The binder covers a largely helical surface of its target, a putative nucleic acid-binding PIN domain protein from Halobacteria. The surface mixes charged side chains with nonpolar ones, and the binder, an 84-residue miniprotein, meets it with its first, third and fourth helices.

Target sequence: MQRALVDSNVLLGSRIEEDQHFPAGREIVRGIDTGDLPRVIVLEPVLKETLDLVLRKFSHHRATETLDALQHSRGFGIEIPTDTDFSDARRLFRQHEGLSLADATLVSYALRTNNEYLYSFDDDFDEPDGVTRLNAAVDPFVS

Starting binder sequence: PEEELRRLRERLEEEPPEMRDFVLKVVEEFEREAAKHAGDPEELERLAHEAVQKIIKRFGGRVLGALFAIERYVEKVAEELAKQ

All structures and binding effects described here are computed predictions, and none has been measured. Each trial changes binder residues in the parent, the best design up to that point.

True or false: the Glu14→Leu + Glu71→Leu variant is predicted to bind less tightly than the parent.

Result: True. In the parent, Glu14 on helix 1 forms salt bridges with the target's Arg26 and Arg30, and Glu71 on helix 4 with its Arg15 and Arg62. Leucine cannot pair with these positive charges, which may explain the loss. The variant has no reliable placement on the target, and neither change can be blamed alone.

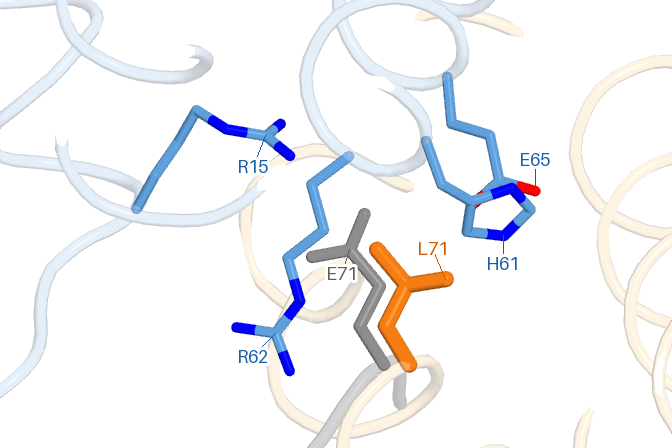
Glu71→Leu near the target's Arg15, Arg62 and Glu65, with the old side chain gray, the new one orange and target residues blue. In every panel, a dashed line is a polar contact in that particular model; only those that persist from model to model count as bonds in the text.

Could you say whether Ile56→Trp is likely to hurt the interaction?

Result: Yes, it is predicted to hurt badly. Ile56, on helix 3, rests against the target's Glu65, Asp68 and Ala69. Tryptophan's double ring is probably too bulky for this close approach, although the variant's position is too uncertain to show a clash.

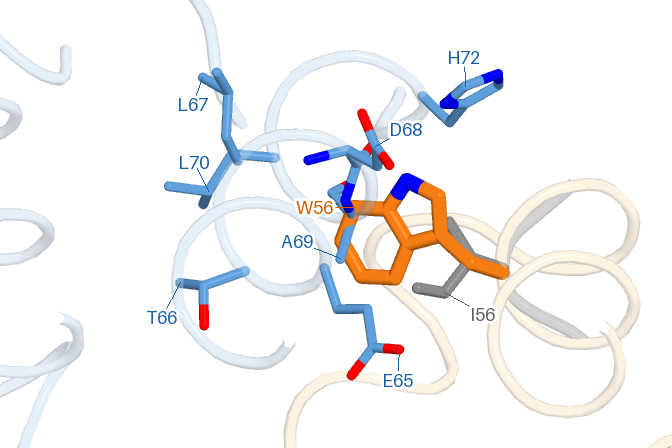
Ile56→Trp, laid onto the parent's pose, beside the target's Glu65, Asp68 and Ala69.

How does Val52→Thr fare against the parent?

Result: About equally in the prediction, so the parent stays. Threonine is close to valine in shape, preserves this helix 3 contact with the target's Glu65, and adds a hydrogen bond to it. Meanwhile, the binder's His49 moves its hydrogen bond from the target's Glu65 to His61, and binder Glu45 loses that histidine. Gains and losses may cancel.

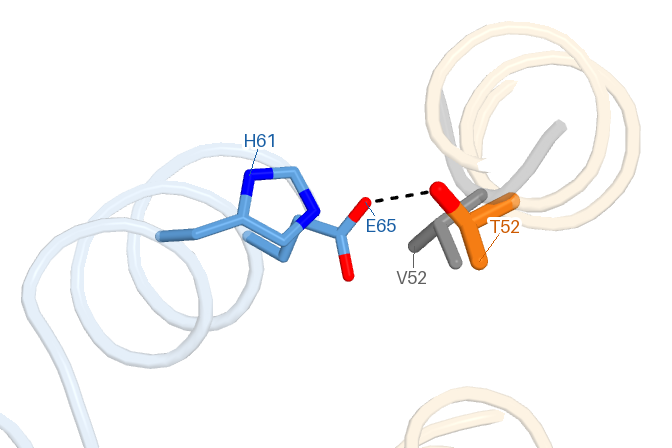
Val52→Thr with the target's His61 and Glu65.

True or false: Glu14→Asp + Glu15→Lys weakens predicted binding.

Result: True. Glu14 and Glu15, where helix 1 gives way to a loop, both pair with the target's Arg26, and Glu14 also reaches its Arg30. Shortening one acid and reversing the other's charge plausibly suits these arginines poorly, but no dependable model of the complex emerges to confirm it.

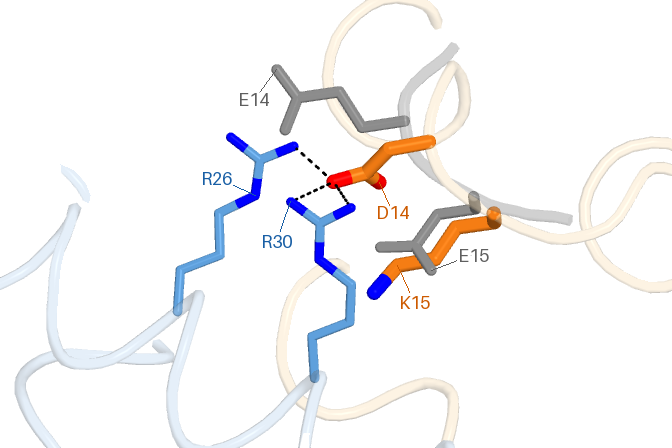
Glu14→Asp + Glu15→Lys near the target's Arg26 and Arg30.

Is Gly61→Leu likely to harm the interaction?

Result: Yes, weaker binding is expected. Gly61, at the start of helix 4, lies close enough to the target's Ala69 for a hydrogen bond between their backbones. Leucine may need more room than this spot offers, though the variant's placement is unresolved.

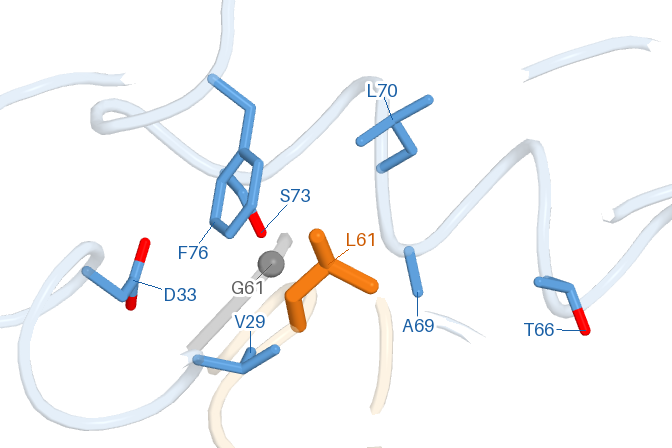
Gly61→Leu among the target's Asp33, Ala69, Leu70, Ser73 and Phe76.

How does Leu64→Phe compare with the parent?

Result: It fares better in the prediction and becomes the parent. Leu64, on helix 4, touches the target's Val29, Ala69 and Phe76. Phenylalanine keeps these partners and also reaches the target's Leu11, Arg15 and Leu70, suggesting that the ring fills a mostly nonpolar hollow more completely. Nearby, the backbone hydrogen bond of binder Gly61 shifts from the target's Ala69 to His72.

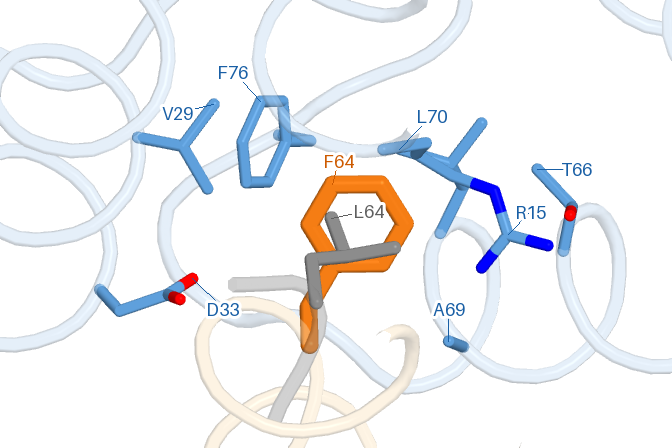
Leu64→Phe among the target's Arg15, Val29, Ala69, Leu70 and Phe76.

True or false: the Gly61→Thr variant is predicted to bind less tightly than the parent.

Result: False; it is predicted to bind far more tightly and is carried forward. Where glycine offers only a backbone bond to the target's His72, threonine hydrogen-bonds to its Asp33 and Ser73 and nestles against Ala69, Leu70 and Phe76. A compact side chain bearing both a hydroxyl and a methyl group seems to match this half-polar site as leucine does not.

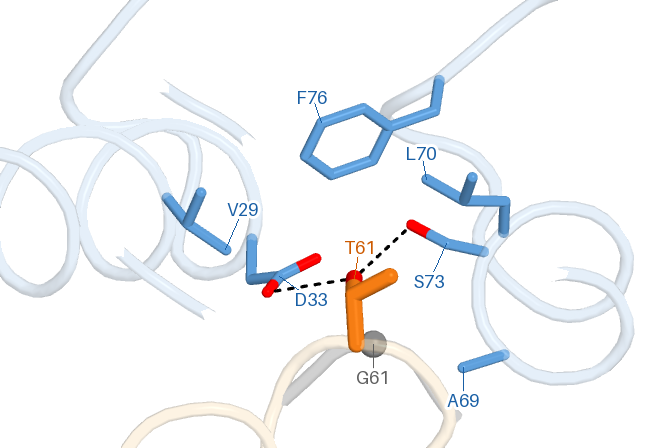
Gly61→Thr, with the old binder laid onto the new pose, near the target's Asp33, Ser73 and Phe76.

Would you expect Glu75→Ala to hurt the interaction?

Result: Yes, the predicted loss is large. Glu75, on helix 4, forms a salt bridge with the target's Arg62, whereas the short, uncharged alanine makes no lasting contact. The bridge appears to matter even though binder Glu71 pairs with the same arginine.

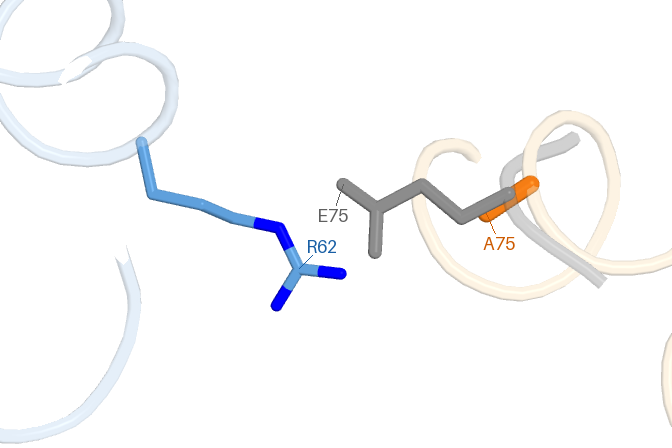
Glu75→Ala opposite the target's Arg62.

Briefly, how does His49→Asn fare?

Result: Far worse, according to the prediction. His49, on helix 3, lies against the target's His61 and Glu65 and hydrogen-bonds to the glutamate. Asparagine bonds to the target's His61 but loses Glu65, and binder Glu45 and Phe68 also give up some contact. The larger histidine ring may be needed to span the site.

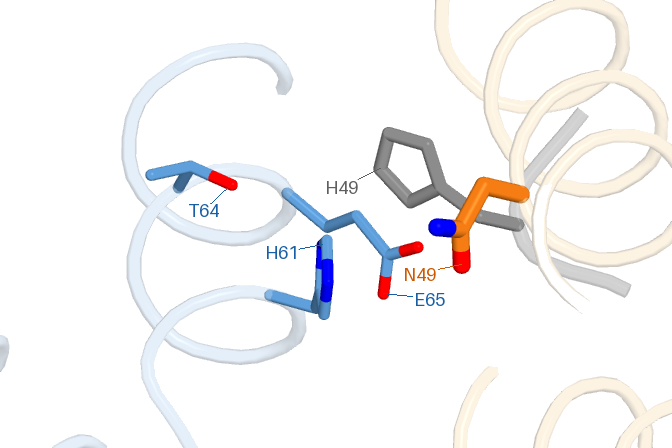
His49→Asn with the target's His61, Thr64 and Glu65.

True or false: Glu14→Lys + Glu71→Gln lowers predicted affinity.

Result: True, and by a wide margin. Lysine puts a positive charge where Glu14 pairs with the target's Arg26. Glutamine keeps the shape of Glu71 but lacks the charge that attracts the target's Arg15 and Arg62. Either could be responsible, and the variant cannot be placed with confidence.

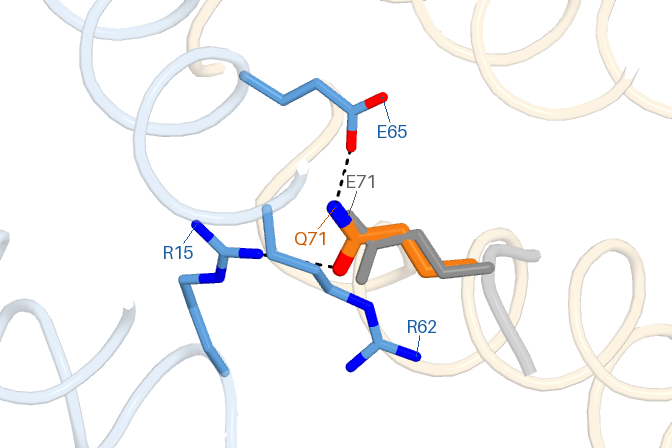
Glu71→Gln near the target's Arg15, Arg62 and Glu65.

Could you tell whether Gly60→Phe is likely to damage the interaction?

Result: Yes, severely, in the prediction. Gly60, in the loop before helix 4, only grazes the target's Ala69 and His72. A ring might crowd them, or the turn might need glycine's flexibility; without a trustworthy structure for the variant, the cause stays open.

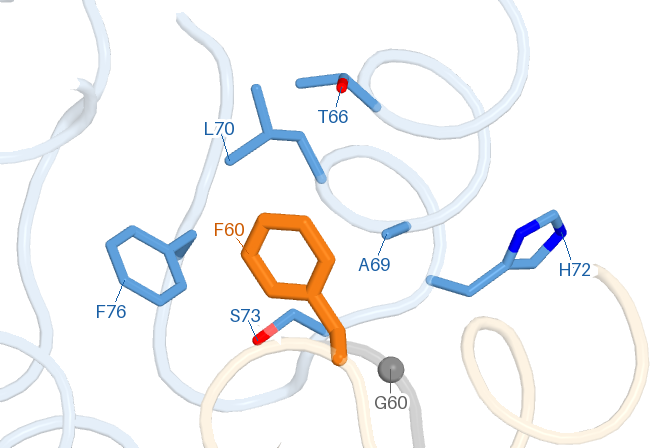
Gly60→Phe near the target's Ala69, His72 and Ser73.

How does Gln53→Met + Ile56→Val fare against the parent?

Result: Far better in the prediction, and both changes are kept. On helix 3, Gln53's hydrogen bond to the target's Asp68 gives way to methionine lying along its Glu65 and Asp68. Valine retreats from those same residues, which isoleucine touches, and keeps only the target's Ala69. Binder Lys57 now meets the target's His72, and binder Thr61 gains a backbone bond to Ala69. The helices may fit together more snugly, but the credit belongs to the pair.

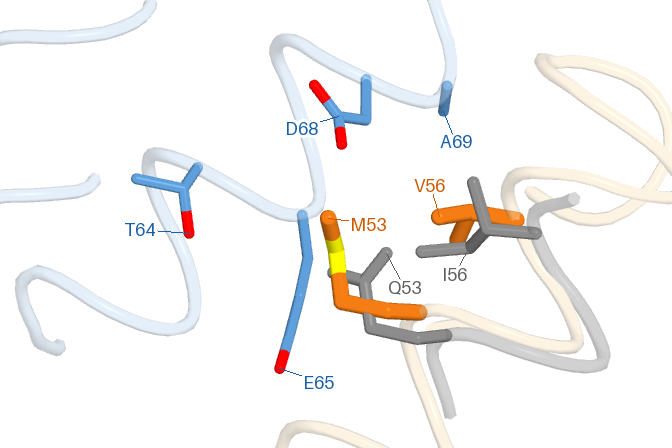
Gln53→Met + Ile56→Val against the target's Glu65, Asp68 and Ala69.

True or false: the Thr61→Phe variant is expected to bind less tightly than the parent.

Result: True, much less tightly. Phenylalanine has no hydroxyl to replace threonine's hydrogen bonds with the target's Asp33 and Ser73, and it is far bulkier. Its binding arrangement is uncertain, but the outcome, like leucine's, suggests a site with little room.

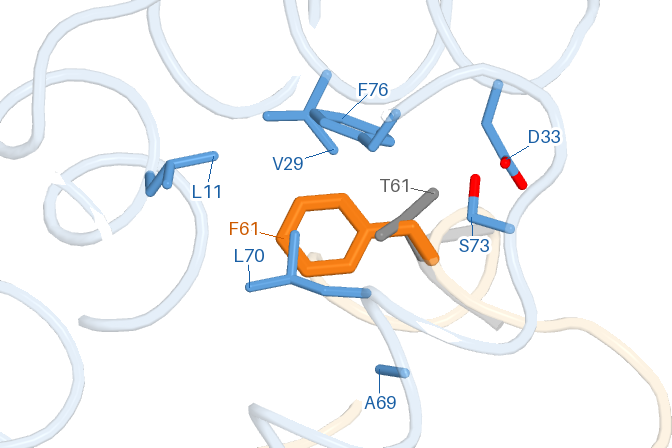
Thr61→Phe among the target's Asp33, Leu70, Ser73 and Phe76.

Is Glu71→Ser likely to hurt binding?

Result: Yes, a large drop is predicted. Serine still touches the target's Arg62 and even hydrogen-bonds to its Glu65, whose charge Glu71 shares. However, the salt bridges to the target's Arg15 and Arg62 vanish, and binder His49 loses its hold on Glu65. With position 71 changed alone, the inference is that pairing with the arginines outweighs repulsion from the nearby acid.

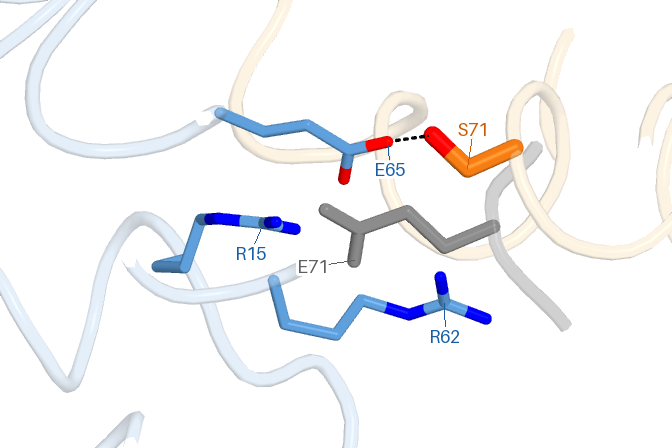
Glu71→Ser with the target's Arg15, Arg62 and Glu65.

In short, how does the binder change Arg62→Ser fare?

Result: About equally in the prediction, and it is not adopted. On helix 4, arginine and serine both touch the target's Asp33 and form a backbone hydrogen bond with it. That bond needs no long, charged side chain, which probably explains the tolerance.

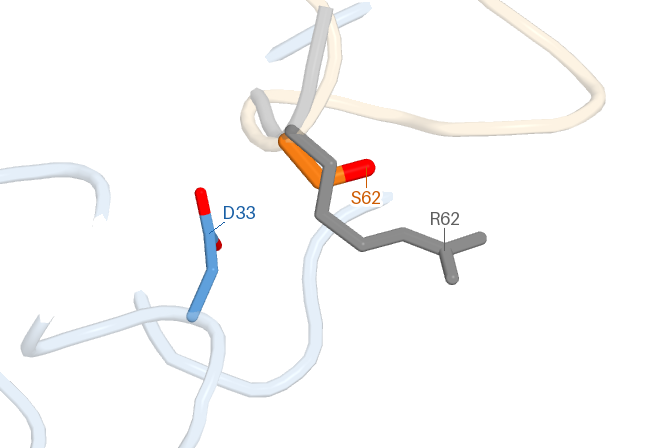
The binder's Arg62→Ser beside the target's Asp33.

True or false: Glu75→Asp weakens predicted binding.

Result: True, though by less than alanine does at this position. Aspartate retains the salt bridge to the target's Arg62, so the contacts do not readily explain the loss. Glutamate's extra length may allow better geometry.

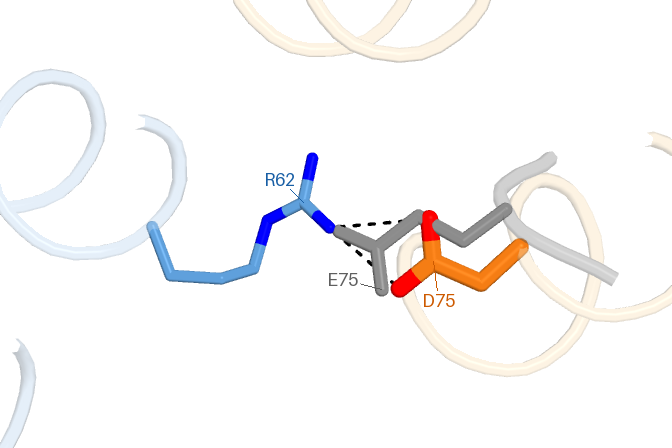
Glu75→Asp opposite the target's Arg62.

Would Glu45→Gly + Glu75→Arg be likely to harm the interaction?

Result: Yes, the computed harm is large. Glu45, on helix 3, hydrogen-bonds to and leans on the target's His61, which glycine scarcely reaches. Arginine at 75 replaces a salt bridge with a like charge beside the target's Arg62. The other trials at 75 make that reversal a likely contributor, but glycine's share is unknown.

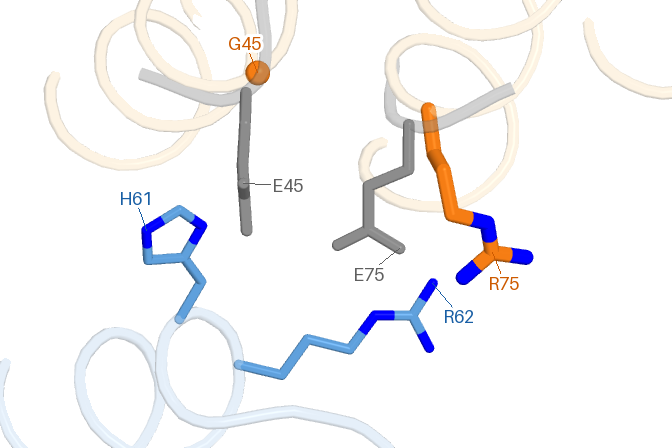
Glu45→Gly + Glu75→Arg with the target's His61 and Arg62.

How does Thr61→Gly + Arg62→Met compare with the parent?

Result: It fares far worse in the prediction. Glycine gives up threonine's hydrogen bonds and close fit, merely brushing the target around Asp33 and Ser73. Methionine lacks the backbone bond that arginine makes with the target's Asp33. The earlier gain from threonine and the tolerance for serine at 62 point toward position 61, although methionine is never tested alone.

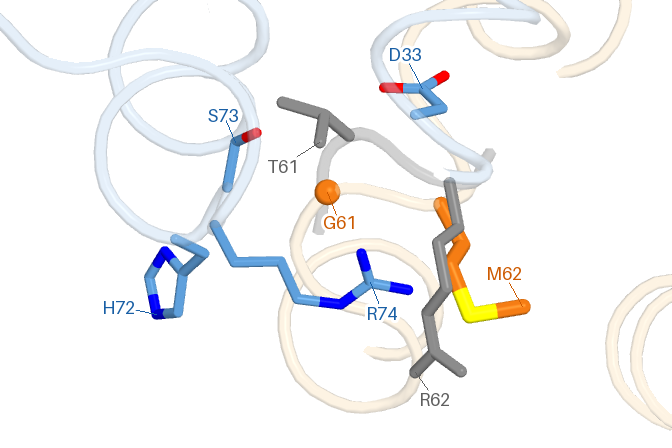
Thr61→Gly + Arg62→Met, with the old binder laid onto the new pose, near the target's Asp33, His72 and Ser73.

True or false: the Val56→Thr variant is predicted to bind less tightly than the parent.

Result: False; predicted binding is roughly equal, and valine stays. Threonine preserves the contact with the target's Ala69 and adds a hydrogen bond to its Asp68. As at position 52, the new bond may only repay the cost of drawing polar groups out of water.

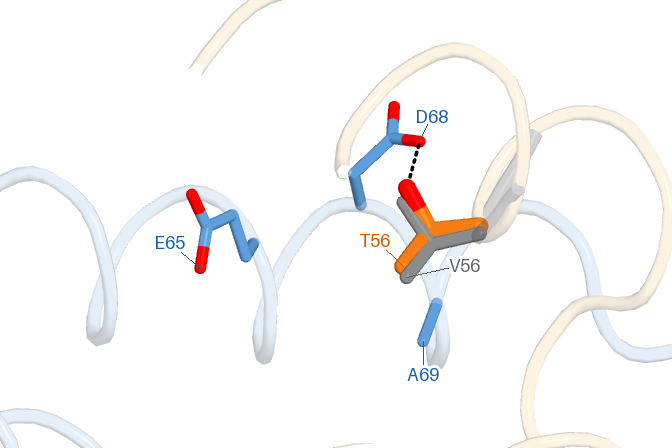
Val56→Thr beside the target's Glu65, Asp68 and Ala69.

The best design overall carries Gln53→Met + Ile56→Val + Gly61→Thr + Leu64→Phe. It is predicted to bind far better than the starting design, with a confidently modelled interface.

Final binder sequence: PEEELRRLRERLEEEPPEMRDFVLKVVEEFEREAAKHAGDPEELERLAHEAVMKIVKRFGTRVFGALFAIERYVEKVAEELAKQ

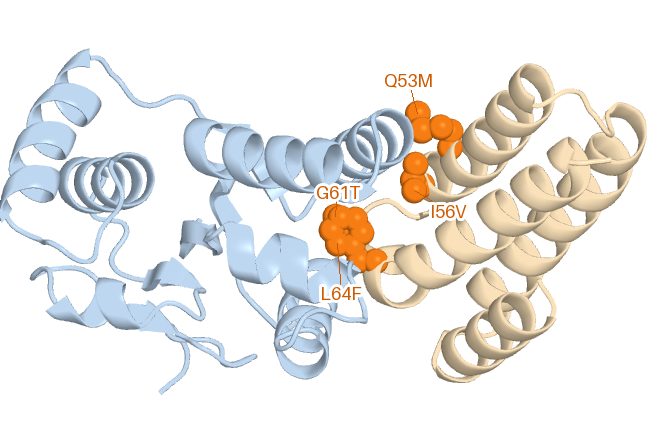
The whole final complex, with the target pale blue, the binder pale orange and side chains that differ from the start as orange spheres.

For this target, the predictions favor a close fit at the start of binder helix 4. Position 61 does best with threonine, small and able to hydrogen-bond to the target's Asp33 and Ser73 while touching Leu70 and Phe76. Position 64 favors an aromatic ring, which in the final model lies against the target's Ser14, Arg15 and Ala69. Along helix 3, the preferred residues are histidine at 49, spanning the target's His61 and Glu65, and methionine at 53 together with valine at 56.

The predictions also favor glutamates facing the target's arginines: binder position 71 for Arg15 and Arg62, and position 75 for Arg62. Keeping binder Glu14 opposite the target's Arg26 looks prudent, though it is only ever changed in combination. Threonine at 52 or 56 and serine at 62 are tolerated without clear gain. What the predictions disfavor is bulk at binder positions 56, 60 and 61, a smaller amide at 49, and shortening, neutralizing or reversing the acids that face the arginines.